Shaping a nanobody against a bacterial HEPN domain protein

The binder covers a mostly helical face of a bacterial HEPN domain-containing protein, where aromatic and aliphatic side chains lie among charged residues and adjoining loops. All binding effects and structures described here are computed, and none is measured.

Target sequence: MKTPYQKLLKEGKIKIHHASAEEIKDVLKIADRDIGFAKSAIAYDWDWAFNIAYNAALSASRAYMYREGYRPASAESHKTVWSFMLLALPKEHHDRSHFFNRMRIKRNSNLYDHAGLISETEGRQIIRSAEKHIAAIKKLI

Starting nanobody: EVQLVESGGGLVQTGDSLRLSCAASGSTSPPLMMAWFRQAPGKQRELVARVTRKGNTIYADFAKVRFTISRDTAKQTVYLQMSSLRPEDTAVYYCAVLIGDNLYWGQGTQVTVSS

Here is the predicted structure of the unmutated complex.
């Protein structure tokens, strides 16, 4: 039977990966620790809190990819992770996957100017969104 | 591929100074941000200071007076100069580096401050 992921496989963006339950749990623990660090950092540095929370959501998404039997071909392929999540998750979660992809793009557009473009509101928003995402992933696994 | 090597920790006495360093290697892109976090026994990891590519710095309240973060862009290295050390500064100090979209953590270097 064809998987919904066939295009990503043929393009070499993801690979088959038979993750153990322990491996999936370990990746989820990284997401939990990182969201805790983001909440600690928000008092001092909105840019770091933003980036750590984004990474937590990404880690939880990778745990879901592992549960589905896949991994990104490259650890640096964030776009692939969000594309995968749009294929893998029910439609009710698609808005959050689009949100994190927009946050990936926002981070990249800040590369040449400076950090300091992340507001407190944006930092707190991505923390809340990452918490919801991690919770949703845990229910689906 | 990307590796972070922390150094400069150790055992010192109250009032001493230490300089921590963290060198990032294995990347063709310069880091966007570099930071130090610390974790004391039984506590959560907390921000100490961070520096951006343009040199903008932010410090946690406990670090503002006694610690200075700096970076050497040519060496892709971040430093933490710690002065007037106190026993409550005892912790494992972690380097954190953002390169492109990716966040990297060092393994940590122990700083112990005795009376």
């Amino acid at each position: 039977m064809k998987t919904p992921y066939q295009k990503l496989l043929k393009e070499g963006k993801i690979k088959i990966h038979h993750a153990s339950a322990e491996e999936i749990k370990d990746v989820l623990k990284i997401a939990d620790r990182d969201i805790g660090f983001a909440k600690s950092a928000i008092a001092y540095d909105w840019d770091w809190a933003f980036n750590i929370a984004y990474n937590a959501a990404l880690s939880a998404s990778r745990a879901y990819m592992y549960r589905e039997g896949y991994r990104p071909a490259s650890a640096e392929s964030h776009k692939t992770v969000w594309s995968f999540m749009l294929l893998a998750l029910p439609k009710e979660h698609h808005d959050r996957s689009h949100f994190f992809n927009r946050m990936r793009i926002k981070r990249n557009s800040n590369l040449y100017d400076h950090a300091g473009l992340i507001s407190e509101t944006e930092g707190r928003q991505i923390i809340r969104s990452a918490e919801k995402h991690i919770a949703a992933i845990k229910k689906l696994i | 591929e990307v590796q972070l090597v922390e150094s400069g920790g150790g055992l010192v006495q109250t009032g001493d100074s230490l300089r921590l360093s963290c060198a990032a290697s294995g990347s063709t892109s310069p880091p966007l941000m570099m930071a130090w976090f610390r974790q004391a026994p039984g506590k959560q990891r907390e921000l100490v200071a961070r520096v951006t590519r343009k040199g903008n710095t932010i410090y946690a309240d406990f670090a503002k007076v006694r610690f200075t973060i700096s970076r050497d862009t040519a060496k892709q290295t971040v430093y933490l100069q710690m002065s007037s050390l106190r026993p409550e500064d005892t912790a494992v100090y972690y380097c954190a580096v953002l390169i492109g979209d990716n966040l990297y953590w060092g393994q940590g270097t122990q700083v112990t401050v005795s009376s």

Numbering runs sequentially along each chain, without an antibody scheme. Initially, all three of the binder's variable loops (CDR1, CDR2 and CDR3) meet target Trp48, while its framework rests against target Phe37, Tyr44 and Ile52. Mutations are always in the binder.

1. Does putting phenylalanine in place of Leu32, leucine in place of Arg53, methionine in place of Ala96 and glutamine in place of Asp101 cost us any binding? Yes, predicted binding drops, and the starting design stays. Phe32 adds contact with target Tyr112 and Met96 with target Ile52, but binder Arg50 loses its salt bridge to target Asp47. No single mutation can be blamed.

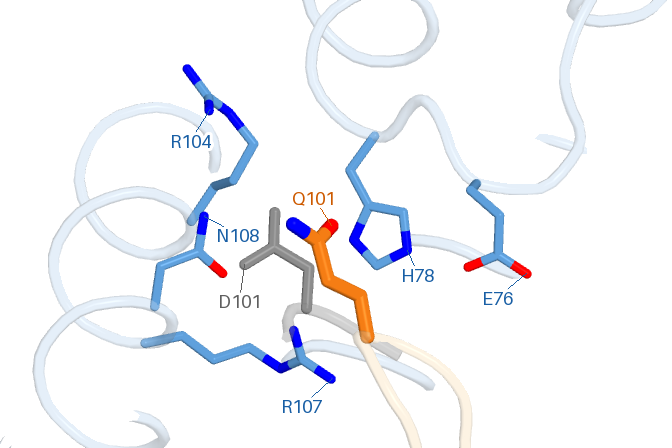
Glutamine (orange) in place of Asp101 (gray), with target residues including Glu76, His78 and Arg107 in blue. Throughout, dashed lines are the polar contacts of just the one model drawn; the description keeps to bonds found in a majority of the models.

2. Were the binder to carry threonine in place of Ile99, how would it fare? Likely better than the running best, so Thr99 is kept. Isoleucine at this CDR3 position has no lasting target contact, whereas threonine's backbone hydrogen-bonds to target Arg107. Binder Leu98 also reaches target Leu111, suggesting that the loop settles differently.

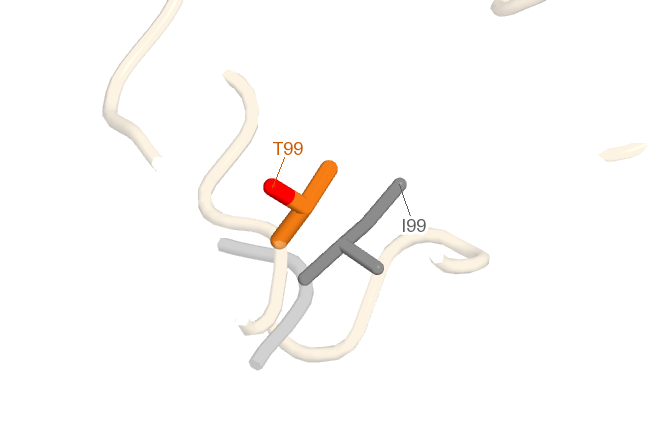
Threonine in place of Ile99, with no target residue near enough to draw.

3. Can the variant with arginine in place of Thr52 out-bind the running best? Yes, it is predicted to, and Arg52 is carried forward. Threonine in CDR2 only grazes target Ala115. Arginine rests against it, forms a salt bridge with target Asp47 and hydrogen-bonds to the backbone of target Asn110 and Leu111. Its length and positive charge probably suit this acidic spot.

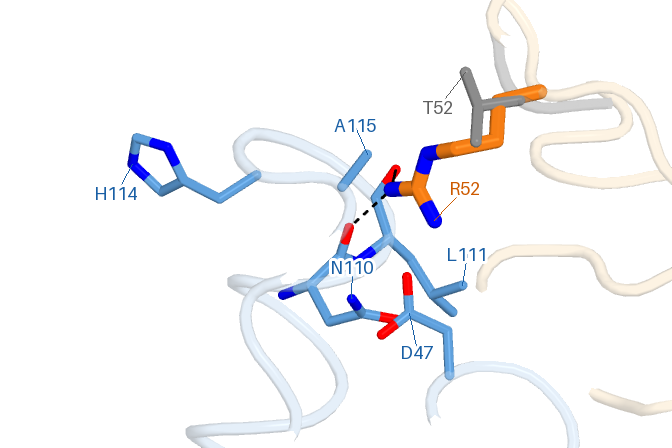
Arginine in place of Thr52, with target Asp47, Asn110, Leu111 and Ala115.

4. Would you say that alanine in place of Ser29, lysine in place of Arg52 and alanine in place of Asp101 raise binding? They don't; they lower it in the prediction. Lys52 keeps the salt bridge to target Asp47 but lacks arginine's bonds to the target backbone, a possible cause. However, positions 29 and 101 also lose touch with target Glu76.

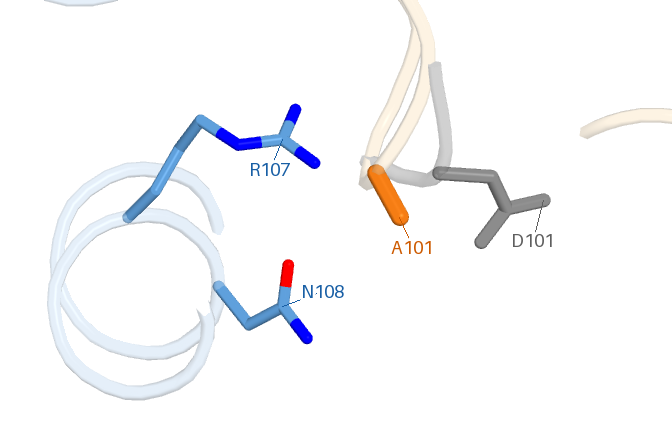
Alanine in place of Asp101, with target Arg107 and Asn108 and the old binder overlaid on the new pose.

5. Is there a cost to asparagine in place of Thr28, tryptophan in place of Asn56, methionine in place of Leu98 and threonine in place of Gly100? Yes, modelled binding weakens. Asn28 and Trp56 make no lasting target contact, Met98 keeps leucine's partners, and Thr100 adds a hydrogen bond to target Tyr112. These contacts do not explain the loss.

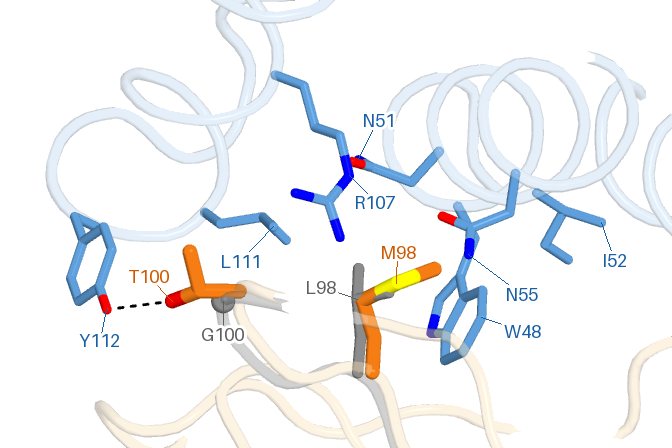
Methionine in place of Leu98 and threonine in place of Gly100, with target Trp48, Asn51, Arg107 and Tyr112.

6. How would the binder fare with alanine in place of Val97? Likely worse than the running best. Either residue only brushes target Trp48, so the interface offers no explanation. Valine may help support the base of CDR3.

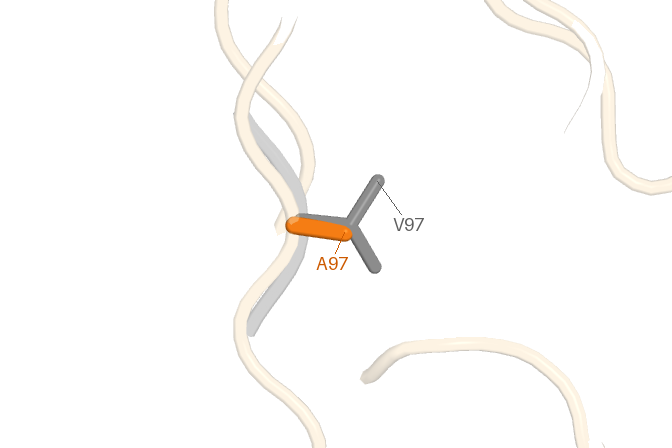
Alanine in place of Val97, with no target residue within drawing range.

7. Can a variant with arginine in place of Asp101 out-bind the running best? No, it is predicted to fall short. The mutation removes a negative charge beside target Glu76 and reaches target Asn108. Yet binder Arg52 loses its bonds to the target backbone and binder Leu32 leaves target Leu111, which may outweigh the relief.

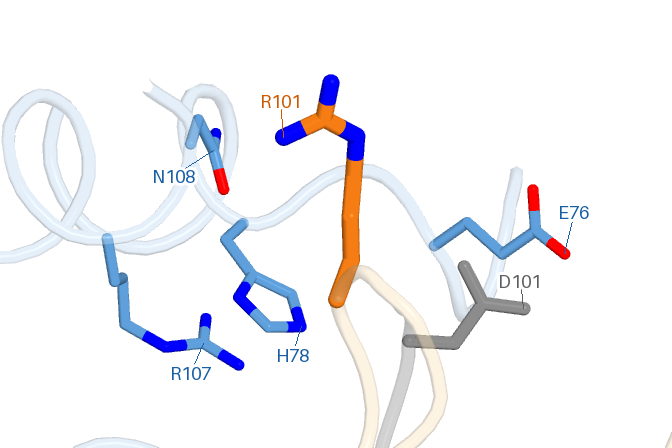
Arginine in place of Asp101, with target Glu76, His78, Arg107 and Asn108.

8. Does tryptophan in place of Thr99 raise binding? It doesn't; it lowers predicted binding sharply. The backbone bond from position 99 to target Arg107 disappears, and binder Leu98 parts from target Trp48. The bulky ring probably disturbs the seating of CDR3.

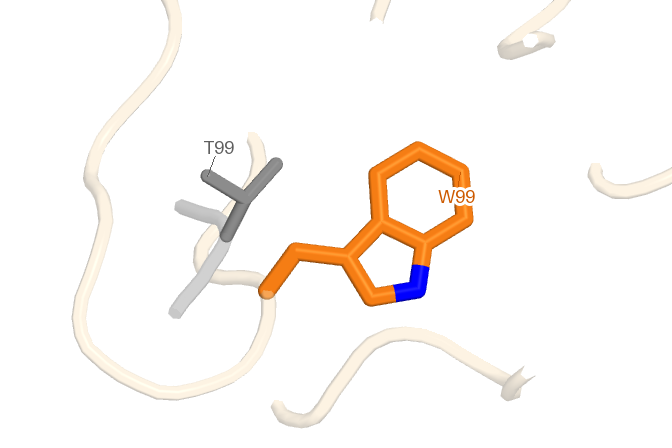
Tryptophan in place of Thr99, with no target residue close enough to show.

9. Do leucine in place of Ile58, isoleucine in place of Leu98 and arginine in place of Asp101 cost us anything? No, predicted binding improves, and all three are kept. Leu58 in CDR2 settles against target Tyr44, which isoleucine only skimmed, while Ile98 keeps leucine's partners. Arg101 ends the like-charge pairing with target Glu76 and bonds to it through the binder backbone. Since Arg101 alone does worse, the gain seems to need one or both companions.

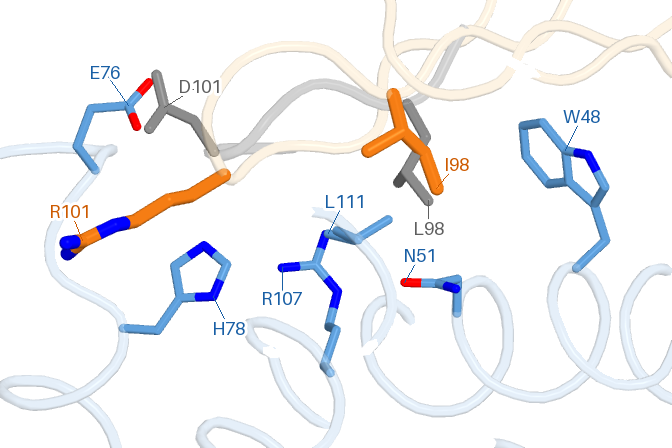
Arginine in place of Asp101 and isoleucine in place of Leu98, with target Trp48, Asn51, Glu76 and Arg107.

10. Were the binder to carry arginine in place of Tyr59, alanine in place of Gly100, histidine in place of Arg101 and alanine in place of Asn102, how would it fare? Likely worse than the running best. Ala102 lacks asparagine's hydrogen bonds to target Ala75, Glu76 and His78. Contacts from Ala100 to target Tyr112 and His101 to target Glu76 may not compensate, and position 59 stays off the interface.

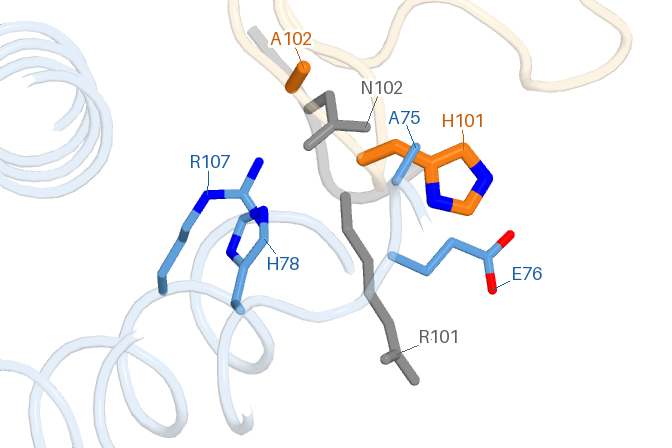
Histidine in place of Arg101 and alanine in place of Asn102, with target Ala75, Glu76, His78 and Arg107.

11. Can the variant with serine in place of Gly100 out-bind the running best? No, its computed binding is weaker. Serine bonds to target Arg107 and Tyr112, but binder Arg101 loses its backbone bonds to target Glu76 and Arg107. This version of the loop may depend on glycine's flexibility.

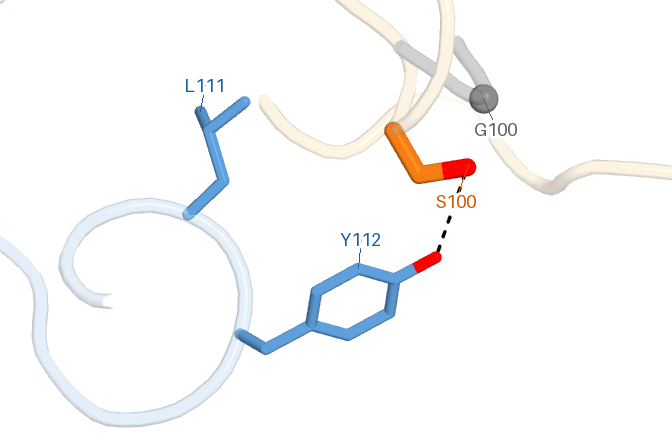
Serine in place of Gly100, with target Leu111 and Tyr112.

12. Would you say that leucine in place of Met33, serine in place of Arg52 and leucine in place of Ile98 raise binding? They don't; predicted binding falls steeply. No reliable bound arrangement emerges, so the new contacts are unknown. Serine cannot reproduce Arg52's salt bridges to target Asp45 and Asp47, but the other mutations both alter residues touching target Trp48 and could also matter.

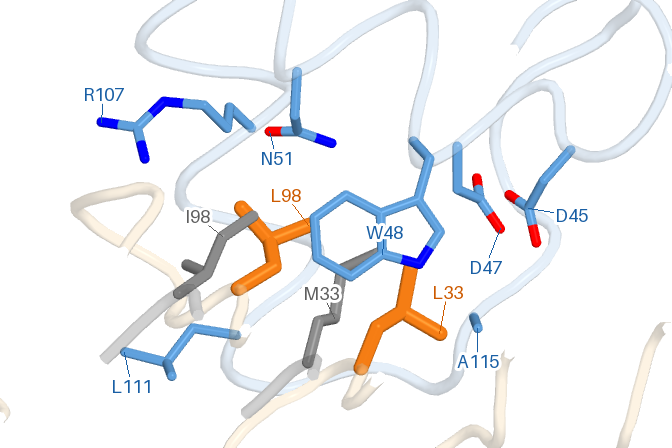
Leucine in place of both Ile98 and Met33, with target Asp47, Trp48, Asn51 and Leu111.

13. Do we pay for glycine in place of Arg53, valine in place of Ala96, glutamate in place of Asn102 and lysine in place of Tyr104? Yes, much predicted binding is lost. Glu102 gives up asparagine's bonds to target Ala75 and Glu76 and sets an acid against the latter, a plausible contributor. Val96 still meets target Trp48, while positions 53 and 104 lose only glancing contacts.

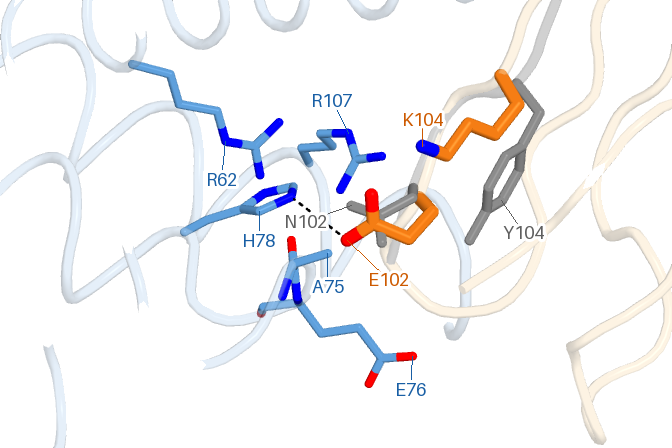
Glutamate in place of Asn102 and lysine in place of Tyr104, with target Ala75, Glu76 and His78.

14. How would the binder fare with serine in place of Asn102? Likely far worse than the running best. Asparagine bonds to target Glu76, His78 and the Ala75 backbone, whereas serine retains only Glu76. In this loop arrangement, it seems too short to span that network.

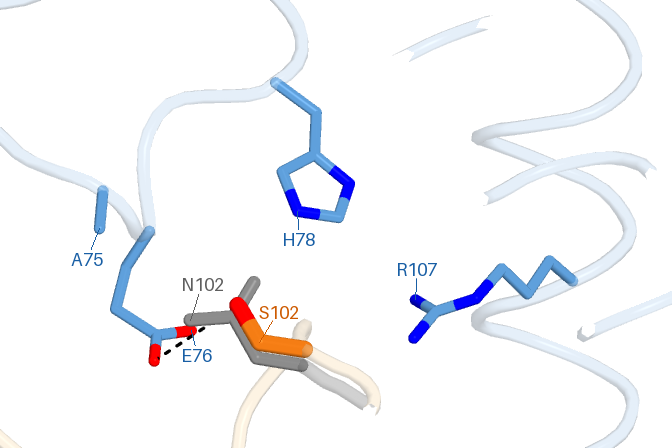
Serine in place of Asn102, with target Ala75, Glu76, His78 and Arg107.

15. Can a variant with isoleucine in place of Leu32, lysine in place of Met33 and serine in place of both Gly100 and Asn102 out-bind the running best? Yes, in the prediction it can, and all four are kept. In CDR1, Ile32 adds contact with target Leu111. Lys33 lies against target Trp48 as methionine did, bonds to the target Asn110 backbone and forms a salt bridge with target Asp47, which binder Arg52 gives up. Both serines bond through their backbones to target Arg107. Each does worse alone, so the CDR1 mutations may outweigh them, or the pair may reshape CDR3 together.

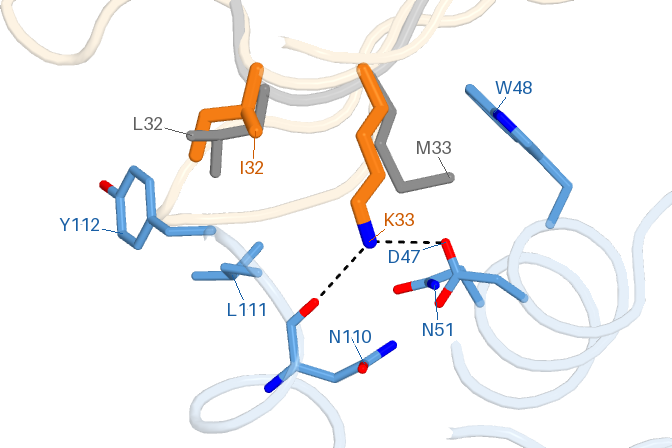
Lysine in place of Met33 and isoleucine in place of Leu32, with target Asp47, Trp48, Asn110 and Leu111.

16. Does lysine in place of Leu103 raise binding? It doesn't; expected binding drops greatly, and no dependable complex emerges. Leucine at this CDR3 position nestles against target Asn51, Ile52 and Asn55. Lysine would probably bury a charge there without an acidic partner.

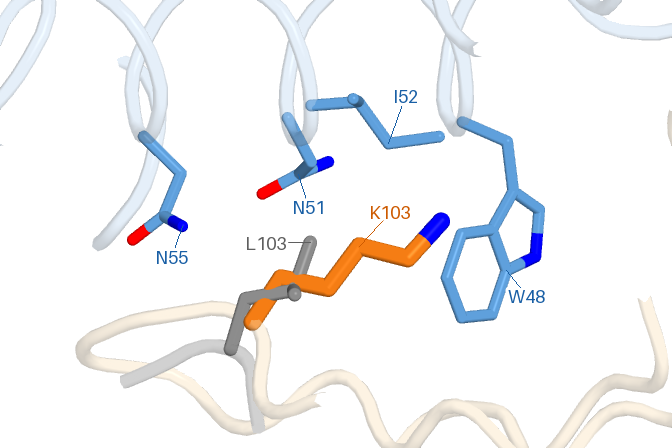
Lysine in place of Leu103, overlaid on the earlier pose, with target Trp48, Asn51, Ile52 and Asn55.

17. Does asparagine in place of Thr99 cost us anything? No, predicted binding roughly holds, and Thr99 stays. Both residues bond to target Arg107 through the backbone, suggesting that either small polar side chain permits the same loop shape.

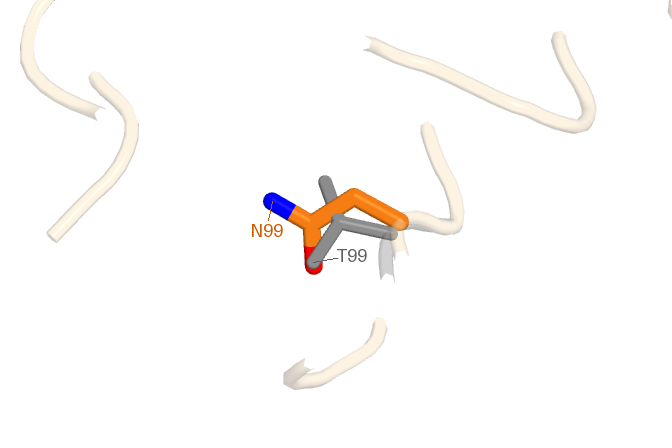
Asparagine in place of Thr99, with no target residue near enough to appear.

The best design is variant 15, which is predicted to bind far better than the start, with a confidently modelled interface. It carries Ile32, Lys33, Arg52, Leu58, Ile98, Thr99, Ser100, Arg101 and Ser102.

Final sequence: EVQLVESGGGLVQTGDSLRLSCAASGSTSPPIKMAWFRQAPGKQRELVARVRRKGNTLYADFAKVRFTISRDTAKQTVYLQMSSLRPEDTAVYYCAVITSRSLYWGQGTQVTVSS

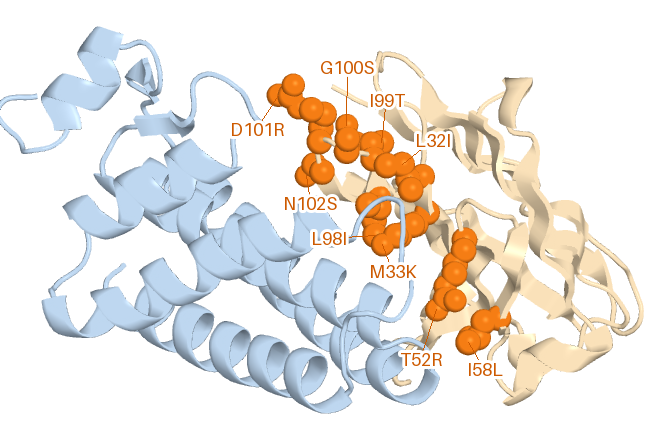
The whole final complex, with the target pale blue, the binder pale orange and side chains changed from the start as orange spheres.

The predictions favor nonpolar cover for the target's helices. Binder Ala35, Phe37, Ala96 and Ile98 surround target Trp48; binder Leu47, Leu58 and Ala60 meet target Tyr44; and binder Leu103 and Trp105 cover target Ile52. They also favor long, positive side chains near target Asp45 and Asp47, supplied by binder Arg50 together with Arg52 at first and Lys33 later.

In CDR3, they favor a small polar residue at 99, a backbone able to bond to target Arg107 and, in the final combination, Arg101 facing target Glu76. They disfavor bulk at 99, lysine at 103, alanine at 97 and possibly an acid at 102. Serines at 100 and 102 are favored only in combination, so judge a mutation in the loop that will actually carry it.